A cysteine, set in a surface loop just after a phenylalanine, marked the site on this target, a DUF6323 family protein from Clostridioides mangenotii. A 70-residue minibinder met it and a second, tyrosine-bearing loop, mainly through its own second and third helices.

Target sequence: MSSLSVVDIMNNGLNVALQNDLFQSNNESYEYGLLLSREDVEVIVEWRDTSLKHMGRIDFGIDITNQIVEFIYKSQYTNHEDYLEAVVDIQDLFYYFKNETLDMISDDDVIDLLSDMYEKFCGTIKNIQSEVEEYSKNFKFSLEG

Starting binder: SSADEEAIKKIIKAYKDLSKDEFEDAVMENPDLSDETKKKLMKIYNQHRGDPKDEVIELFKELLKEVEAQ

Structure prediction before any mutation:
């Protein structure tokens, strides 16, 4: 047990459950042409867990991830053979954006903002990151005034 | 426009030597490209990333012909 704790065991159980939930979303995502492999699901959930730990956040559901996967895969700026990097990056940016706006912007509104930025910047993650930084600076400034 | 045409020609010439980040900068940060042309270049690039580079160049040349005809 030197490599595992009770928290690690409980977190591993949650991640397995979330992987299964995300994989089951294939019943819906088939309609827009996406069939997630078990390998893709594992990558997405692993990096989700990494993002949450880095951002100091807790989330028990996969709904945010499902929405991110959907708007990225549906975009004309996404290569359907190589979409995981964009998913992982936008997922990380979602939780960052929540923190930078002090949780004062709803999950749905943050998803809408990121979806709009993804289209505005043609899927260029670097430019979306810069826009999130600028939006967050303006948001924080408006709170001080 | 004439600025769009010249910018596309430069991108075609450099394409084989550009990394992903370099291509994105060459298009998205280019003041000579209209927003419409930026979107079309990025659509082609992202949809065909991983395809043989000469085939992607032919798609960029087709876009150039469209722009020249406007």
């Amino acid at each position: 047990m030197s490599s595992l704790s009770v928290v690690d065991i409980m977190n591993n159980g949650l991640n397995v459950a979330l992987q299964n939930d995300l994989f089951q979303s294939n019943n819906e995502s088939y309609e827009y042409g996406l069939l997630l492999s078990r390998e893709d699901v594992e990558v997405i959930v692993e990096w989700r867990d990494t993002s949450l730990k880095h951002m100091g956040r807790i989330d028990f559901g996969i709904d945010i991830t499902n929405q991110i996967v959907e708007f990225i895969y549906k975009s004309q700026y996404t290569n359907h053979e190589d979409y995981l990097e964009a998913v992982v990056d936008i997922q990380d940016l979602f939780y960052y954006f929540k923190n930078e706006t002090l949780d004062m912007i709803s999950d749905d509104d943050v998803i809408d903002l990121l979806s709009d930025m993804y289209e505005k910047f043609c899927g260029t993650i670097k430019n979306i990151q810069s826009e999130v930084e600028e939006y967050s600076k303006n948001f924080k400034f408006s709170l001080e005034g | 426009s004439s600025a769009d045409e010249e910018a596309i020609k430069k991108i075609i010439k450099a394409y084989k030597d550009l990394s992903k980040d370099e291509f994105e900068d060459a298009v998205m940060e280019n003041p000579d490209l209209s927003d419409e042309t930026k979107k079309k270049l990025m659509k082609i690039y992202n949809q065909h990333r991983g395809d043989p580079k000469d085939e992607v160049i032919e798609l960029f040349k087709e876009l150039l012909k469209e722009v020249e005809a406007q």

All structures here were modelled, and every statement about binding is a prediction drawn from those models, not a measurement. Each mutant was made from the working design, the best up to that point, and compared with it.

## Mutant 1: M42K

With M42K, computed binding went down sharply. The binder's M42, on helix 3, had rested against target Y77 and C122, whereas lysine left the complex without a reliable model. A charge was probably hard to accommodate between an aromatic ring and a cysteine.

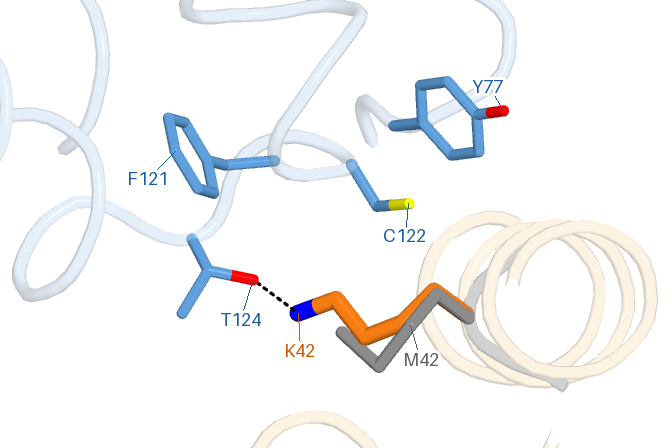
M42K near target Y77, F121 and C122, with the old side chain gray, the new one orange and target residues blue. In every panel, a dashed line is a polar contact in that particular model; only those that persist from model to model count as bonds in the text.

## Mutant 2: R49E

R49E was computed to be strongly unfavorable. From the loop after helix 3, the arginine had formed a salt bridge with target D82, plus hydrogen bonds involving the backbone at D82 and N79. Glutamate gave no dependable placement, plausibly because it set one negative charge against another.

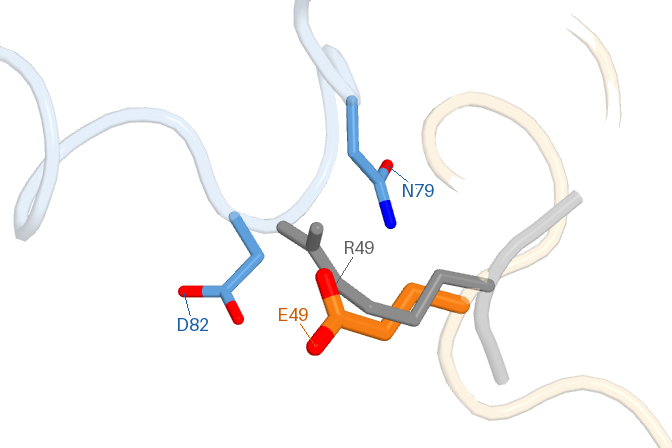
R49E beside target N79 and D82.

## Mutant 3: M28S

Computed binding fell steeply with M28S. The methionine, on binder helix 2, had lain against target F121 and C122. With serine the binding mode became uncertain, and so short and polar a side chain likely left that hydrophobic surface uncovered.

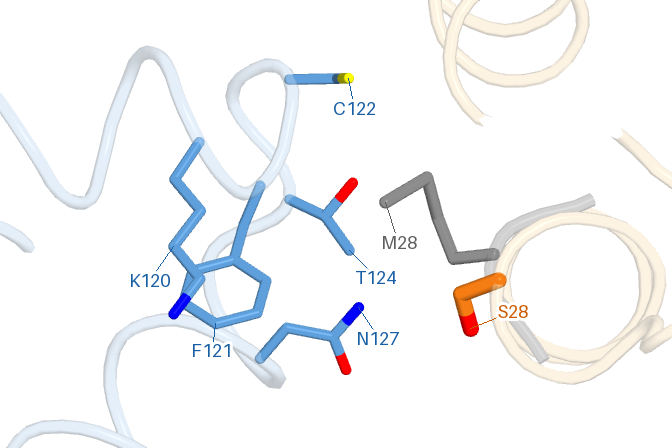
M28S near target F121, C122 and T124.

## Mutant 4: E24M

The edit E24M was computed to be unfavorable. Glutamate and methionine both leaned on target T124 from helix 2, so the contacts did not explain the loss. The negative charge may have mattered.

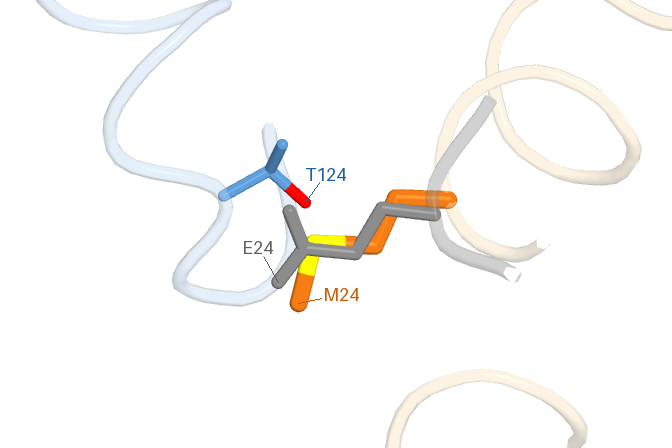
E24M beside target T124.

## Mutant 5: M42Y

M42Y sent computed binding far down. Methionine's fit against target Y77 and C122 gave way to an unreliable model. Together with the lysine result, this suggested that the spot needed a slim, flexible shape as well as a nonpolar surface.

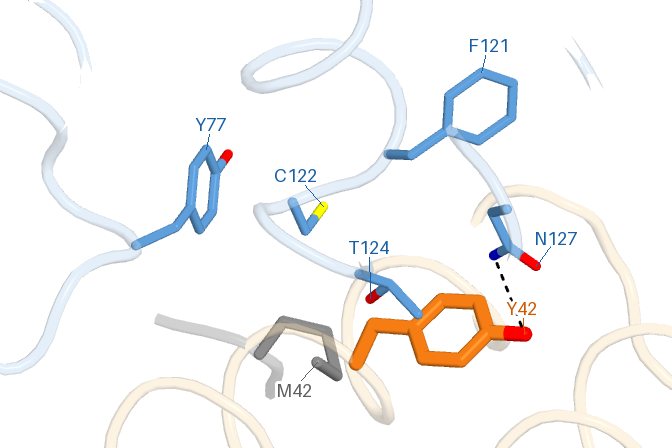
M42Y near target Y77, F121 and C122.

## Mutant 6: M42W

Tryptophan at the same position, M42W, was computed to be highly unfavorable. No trustworthy arrangement replaced the contacts with target Y77 and C122. The indole was hydrophobic but probably too broad and rigid, so the working design kept methionine.

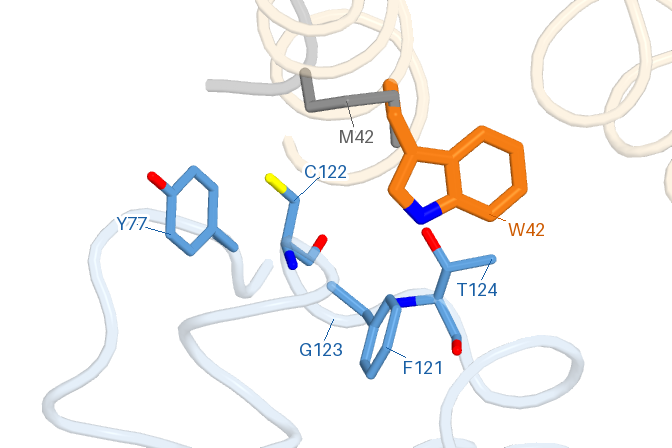
M42W near target Y77, C122 and G123.

## Mutant 7: G50M

With G50M, computed binding went up, and the edit entered the working design. The loop glycine had made no lasting contact, and methionine only grazed target N79 and E81. The neighboring binder residue R49, however, now also pressed against target D82. The benefit may have been indirect, since replacing glycine restricts a loop's freedom.

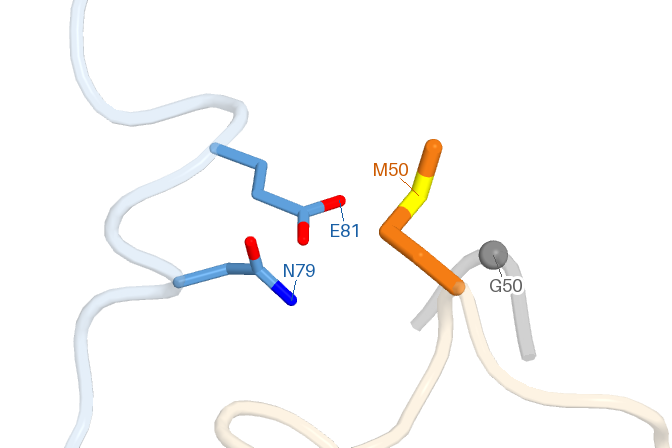
G50M beside target N79 and E81.

## Mutant 8: E24M

Repeated with M50 in place, E24M again brought computed binding down. Either side chain touched target T124, as before. The agreement across both backgrounds supported keeping glutamate, though the contacts still offered no reason.

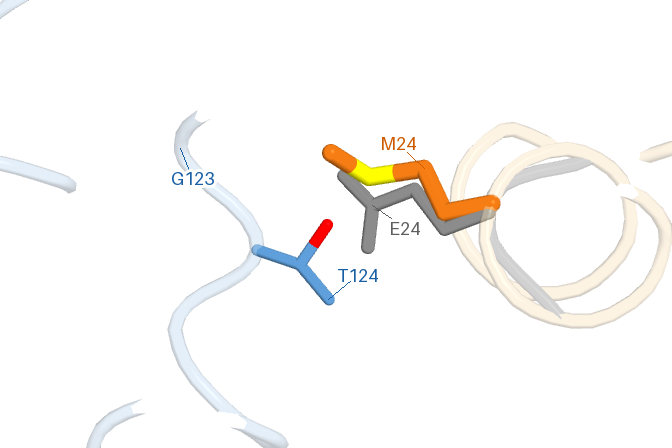
E24M near target G123 and T124.

## Mutant 9: M28Y

M28Y was computed to be very unfavorable. Methionine had covered target F121 and C122, but the tyrosine version could not be placed with any certainty. With both a smaller and a bulkier replacement faring badly, this position seemed to need a pliable, nonpolar chain of methionine's size.

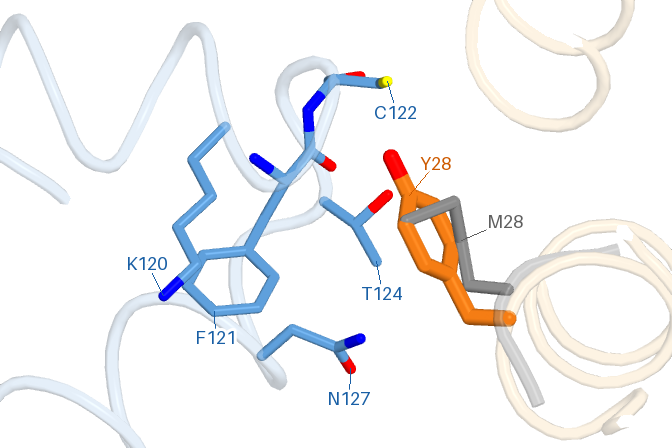
M28Y near target F121, C122 and N127.

## Mutant 10: R49N

A large drop in computed binding followed R49N. Asparagine formed a hydrogen bond to target N79 but gave up arginine's packing and salt bridge with D82. The backbone hydrogen bond from binder N46 to target N79 also disappeared. A short, neutral amide apparently could not replace a long, positive side chain.

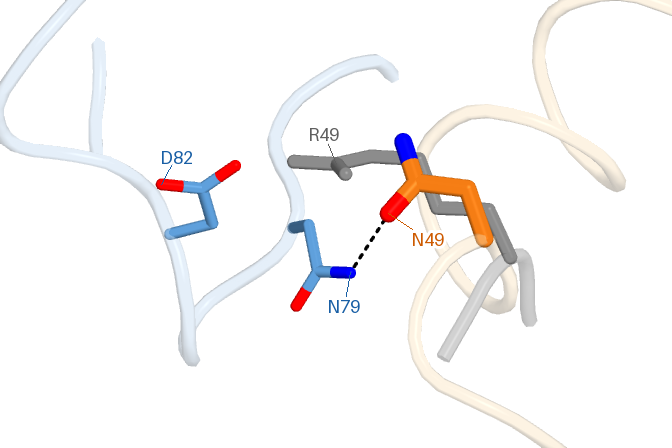
R49N beside target N79 and D82.

## Mutant 11: E24R

E24R drove computed binding down a long way. Glutamate had touched target T124, while arginine yielded no credible complex. Target K126 lay nearby, so a preference for negative charge would fit both edits here: removing the charge was costly, and reversing it more so.

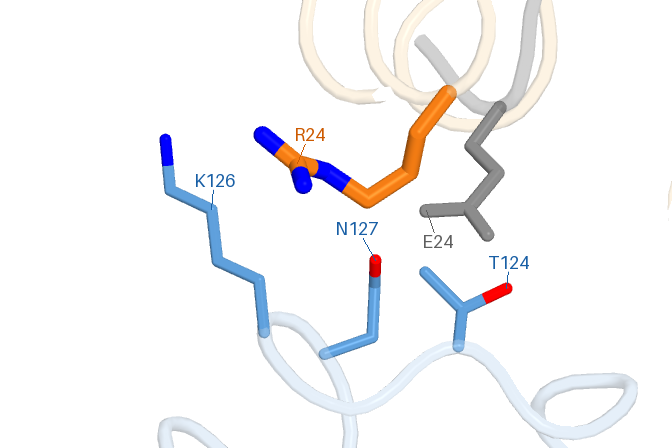
E24R near target T124, K126 and N127.

## Mutant 12: P52S

P52S left computed binding about level and was not kept. Neither proline nor serine at this loop position engaged the target consistently. Elsewhere, binder E29 lost its hydrogen bond to target N127 and binder R49 its packing against D82, with little apparent consequence.

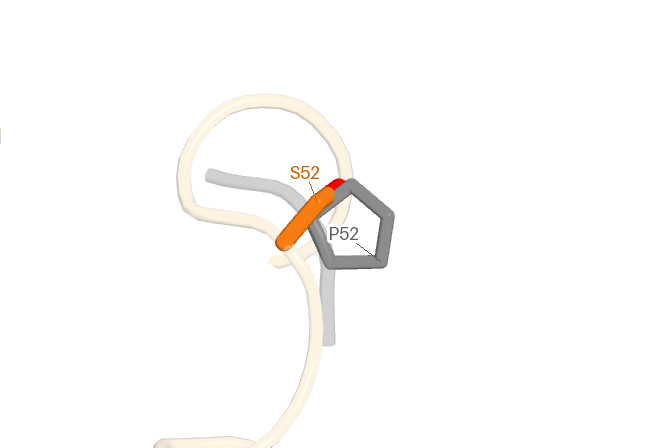
P52S, with no target residue close enough to be drawn.

## Mutant 13: R49P

R49P was computed to be deeply unfavorable. Arginine's ionic and packing contacts with target D82 were gone, and the model became unreliable. Proline may have distorted the loop, but the simplest reading was that it lacked the positive charge, as glutamate and asparagine had.

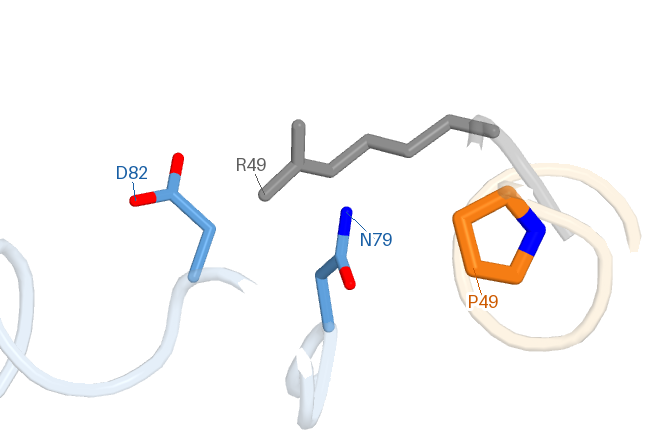
R49P beside target N79 and D82.

## Mutant 14: E29N

Computed binding went up with E29N, which joined M50 in the working design. From helix 2, asparagine hydrogen-bonded to target N127 just as glutamate had, while binder D25 lost its salt bridge to target K126. These contacts did not account for the gain, although a neutral amide may have been cheaper to shield from water than a carboxylate.

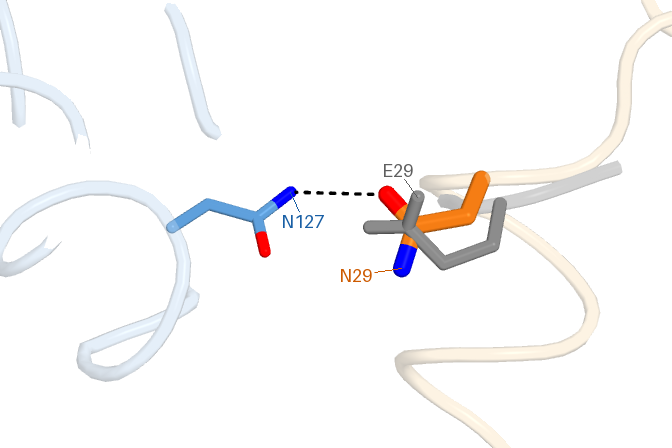
E29N beside target N127.

## Mutant 15: Q47R

The edit Q47R took computed binding down severely. On helix 3, glutamine had hydrogen-bonded to the backbone of target Q76, whereas arginine merely lay against that residue. The lost bond may have contributed, but the extra length and charge could equally have been at fault.

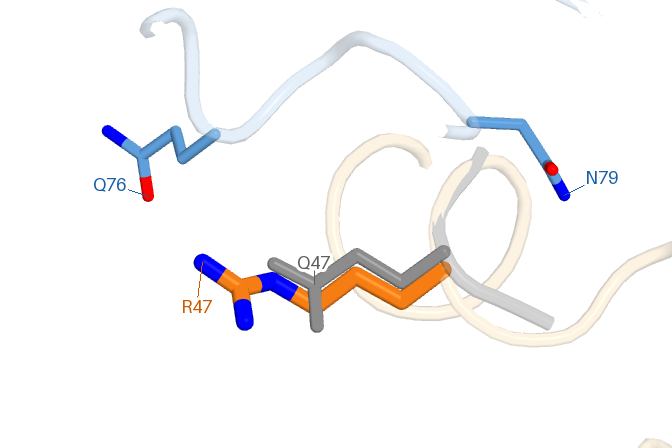
Q47R near target Q76 and N79.

## Mutant 16: N46A

N46A was computed to be favorable and was carried forward. The helix 3 asparagine had touched target Y77 and hydrogen-bonded to the backbones of Y77 and C122. Alanine gave up those bonds, nestled against Y77 and T78, and kept the backbone hydrogen bond to N79. Binder Q47 also lost its bond to target Q76, which was therefore not essential.

Buried polar groups must repay the cost of leaving water, and asparagine's bonds may not have done so. Alanine, small and well suited to helices, perhaps allowed a closer fit.

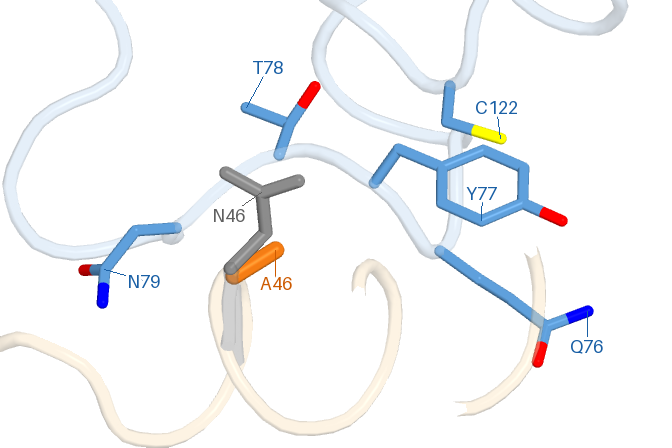
N46A among target Y77, T78, N79 and C122.

## Mutant 17: N29Q

Computed binding held roughly steady with N29Q, so asparagine stayed. The longer amide lost the hydrogen bond to target N127 and only brushed K126, while binder D25 regained its salt bridge to K126. These changes may have offset each other, or the neutral charge may have mattered more than either contact.

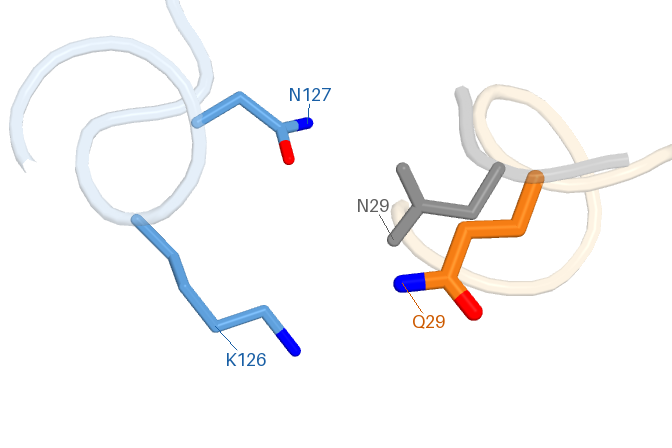
N29Q near target K126 and N127.

## What the target wanted

The best design combined G50M, E29N and N46A. Its computed binding was far above that of the starting binder, and its interface was modelled with confidence.

Final binder: SSADEEAIKKIIKAYKDLSKDEFEDAVMNNPDLSDETKKKLMKIYAQHRMDPKDEVIELFKELLKEVEAQ

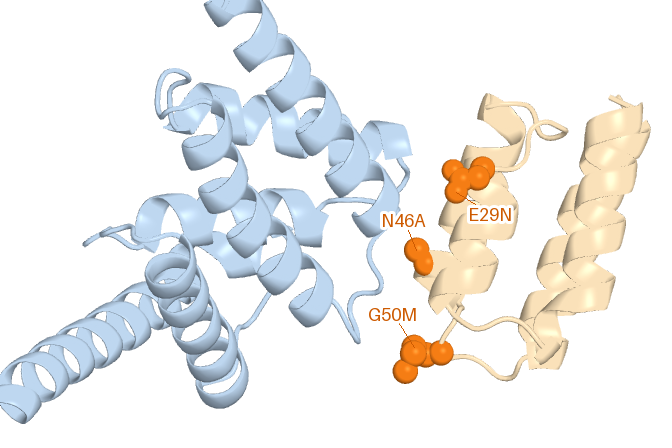
The whole final complex, with the target pale blue, the binder pale orange and side chains that differ from the start as orange spheres.

The predictions favored a flexible, nonpolar center around target C122, with binder M28 against F121 and C122, and binder M42 against Y77 and C122. Aromatic rings were disfavored at both positions, as were serine at 28 and lysine at 42. Binder K39 also lay against C122, and K43 met Y77 and hydrogen-bonded to Q76, though neither lysine was varied.

Around that center, the models preferred arginine at binder position 49 to pair with target D82, and a small alanine at 46 against Y77 and T78. They also favored glutamate at 24 beside T124, a neutral amide at 29 near N127, and methionine over glycine at 50. The changes to avoid, by these predictions, were removing the positive charge at 49, removing or reversing the negative charge at 24, and placing arginine at 47.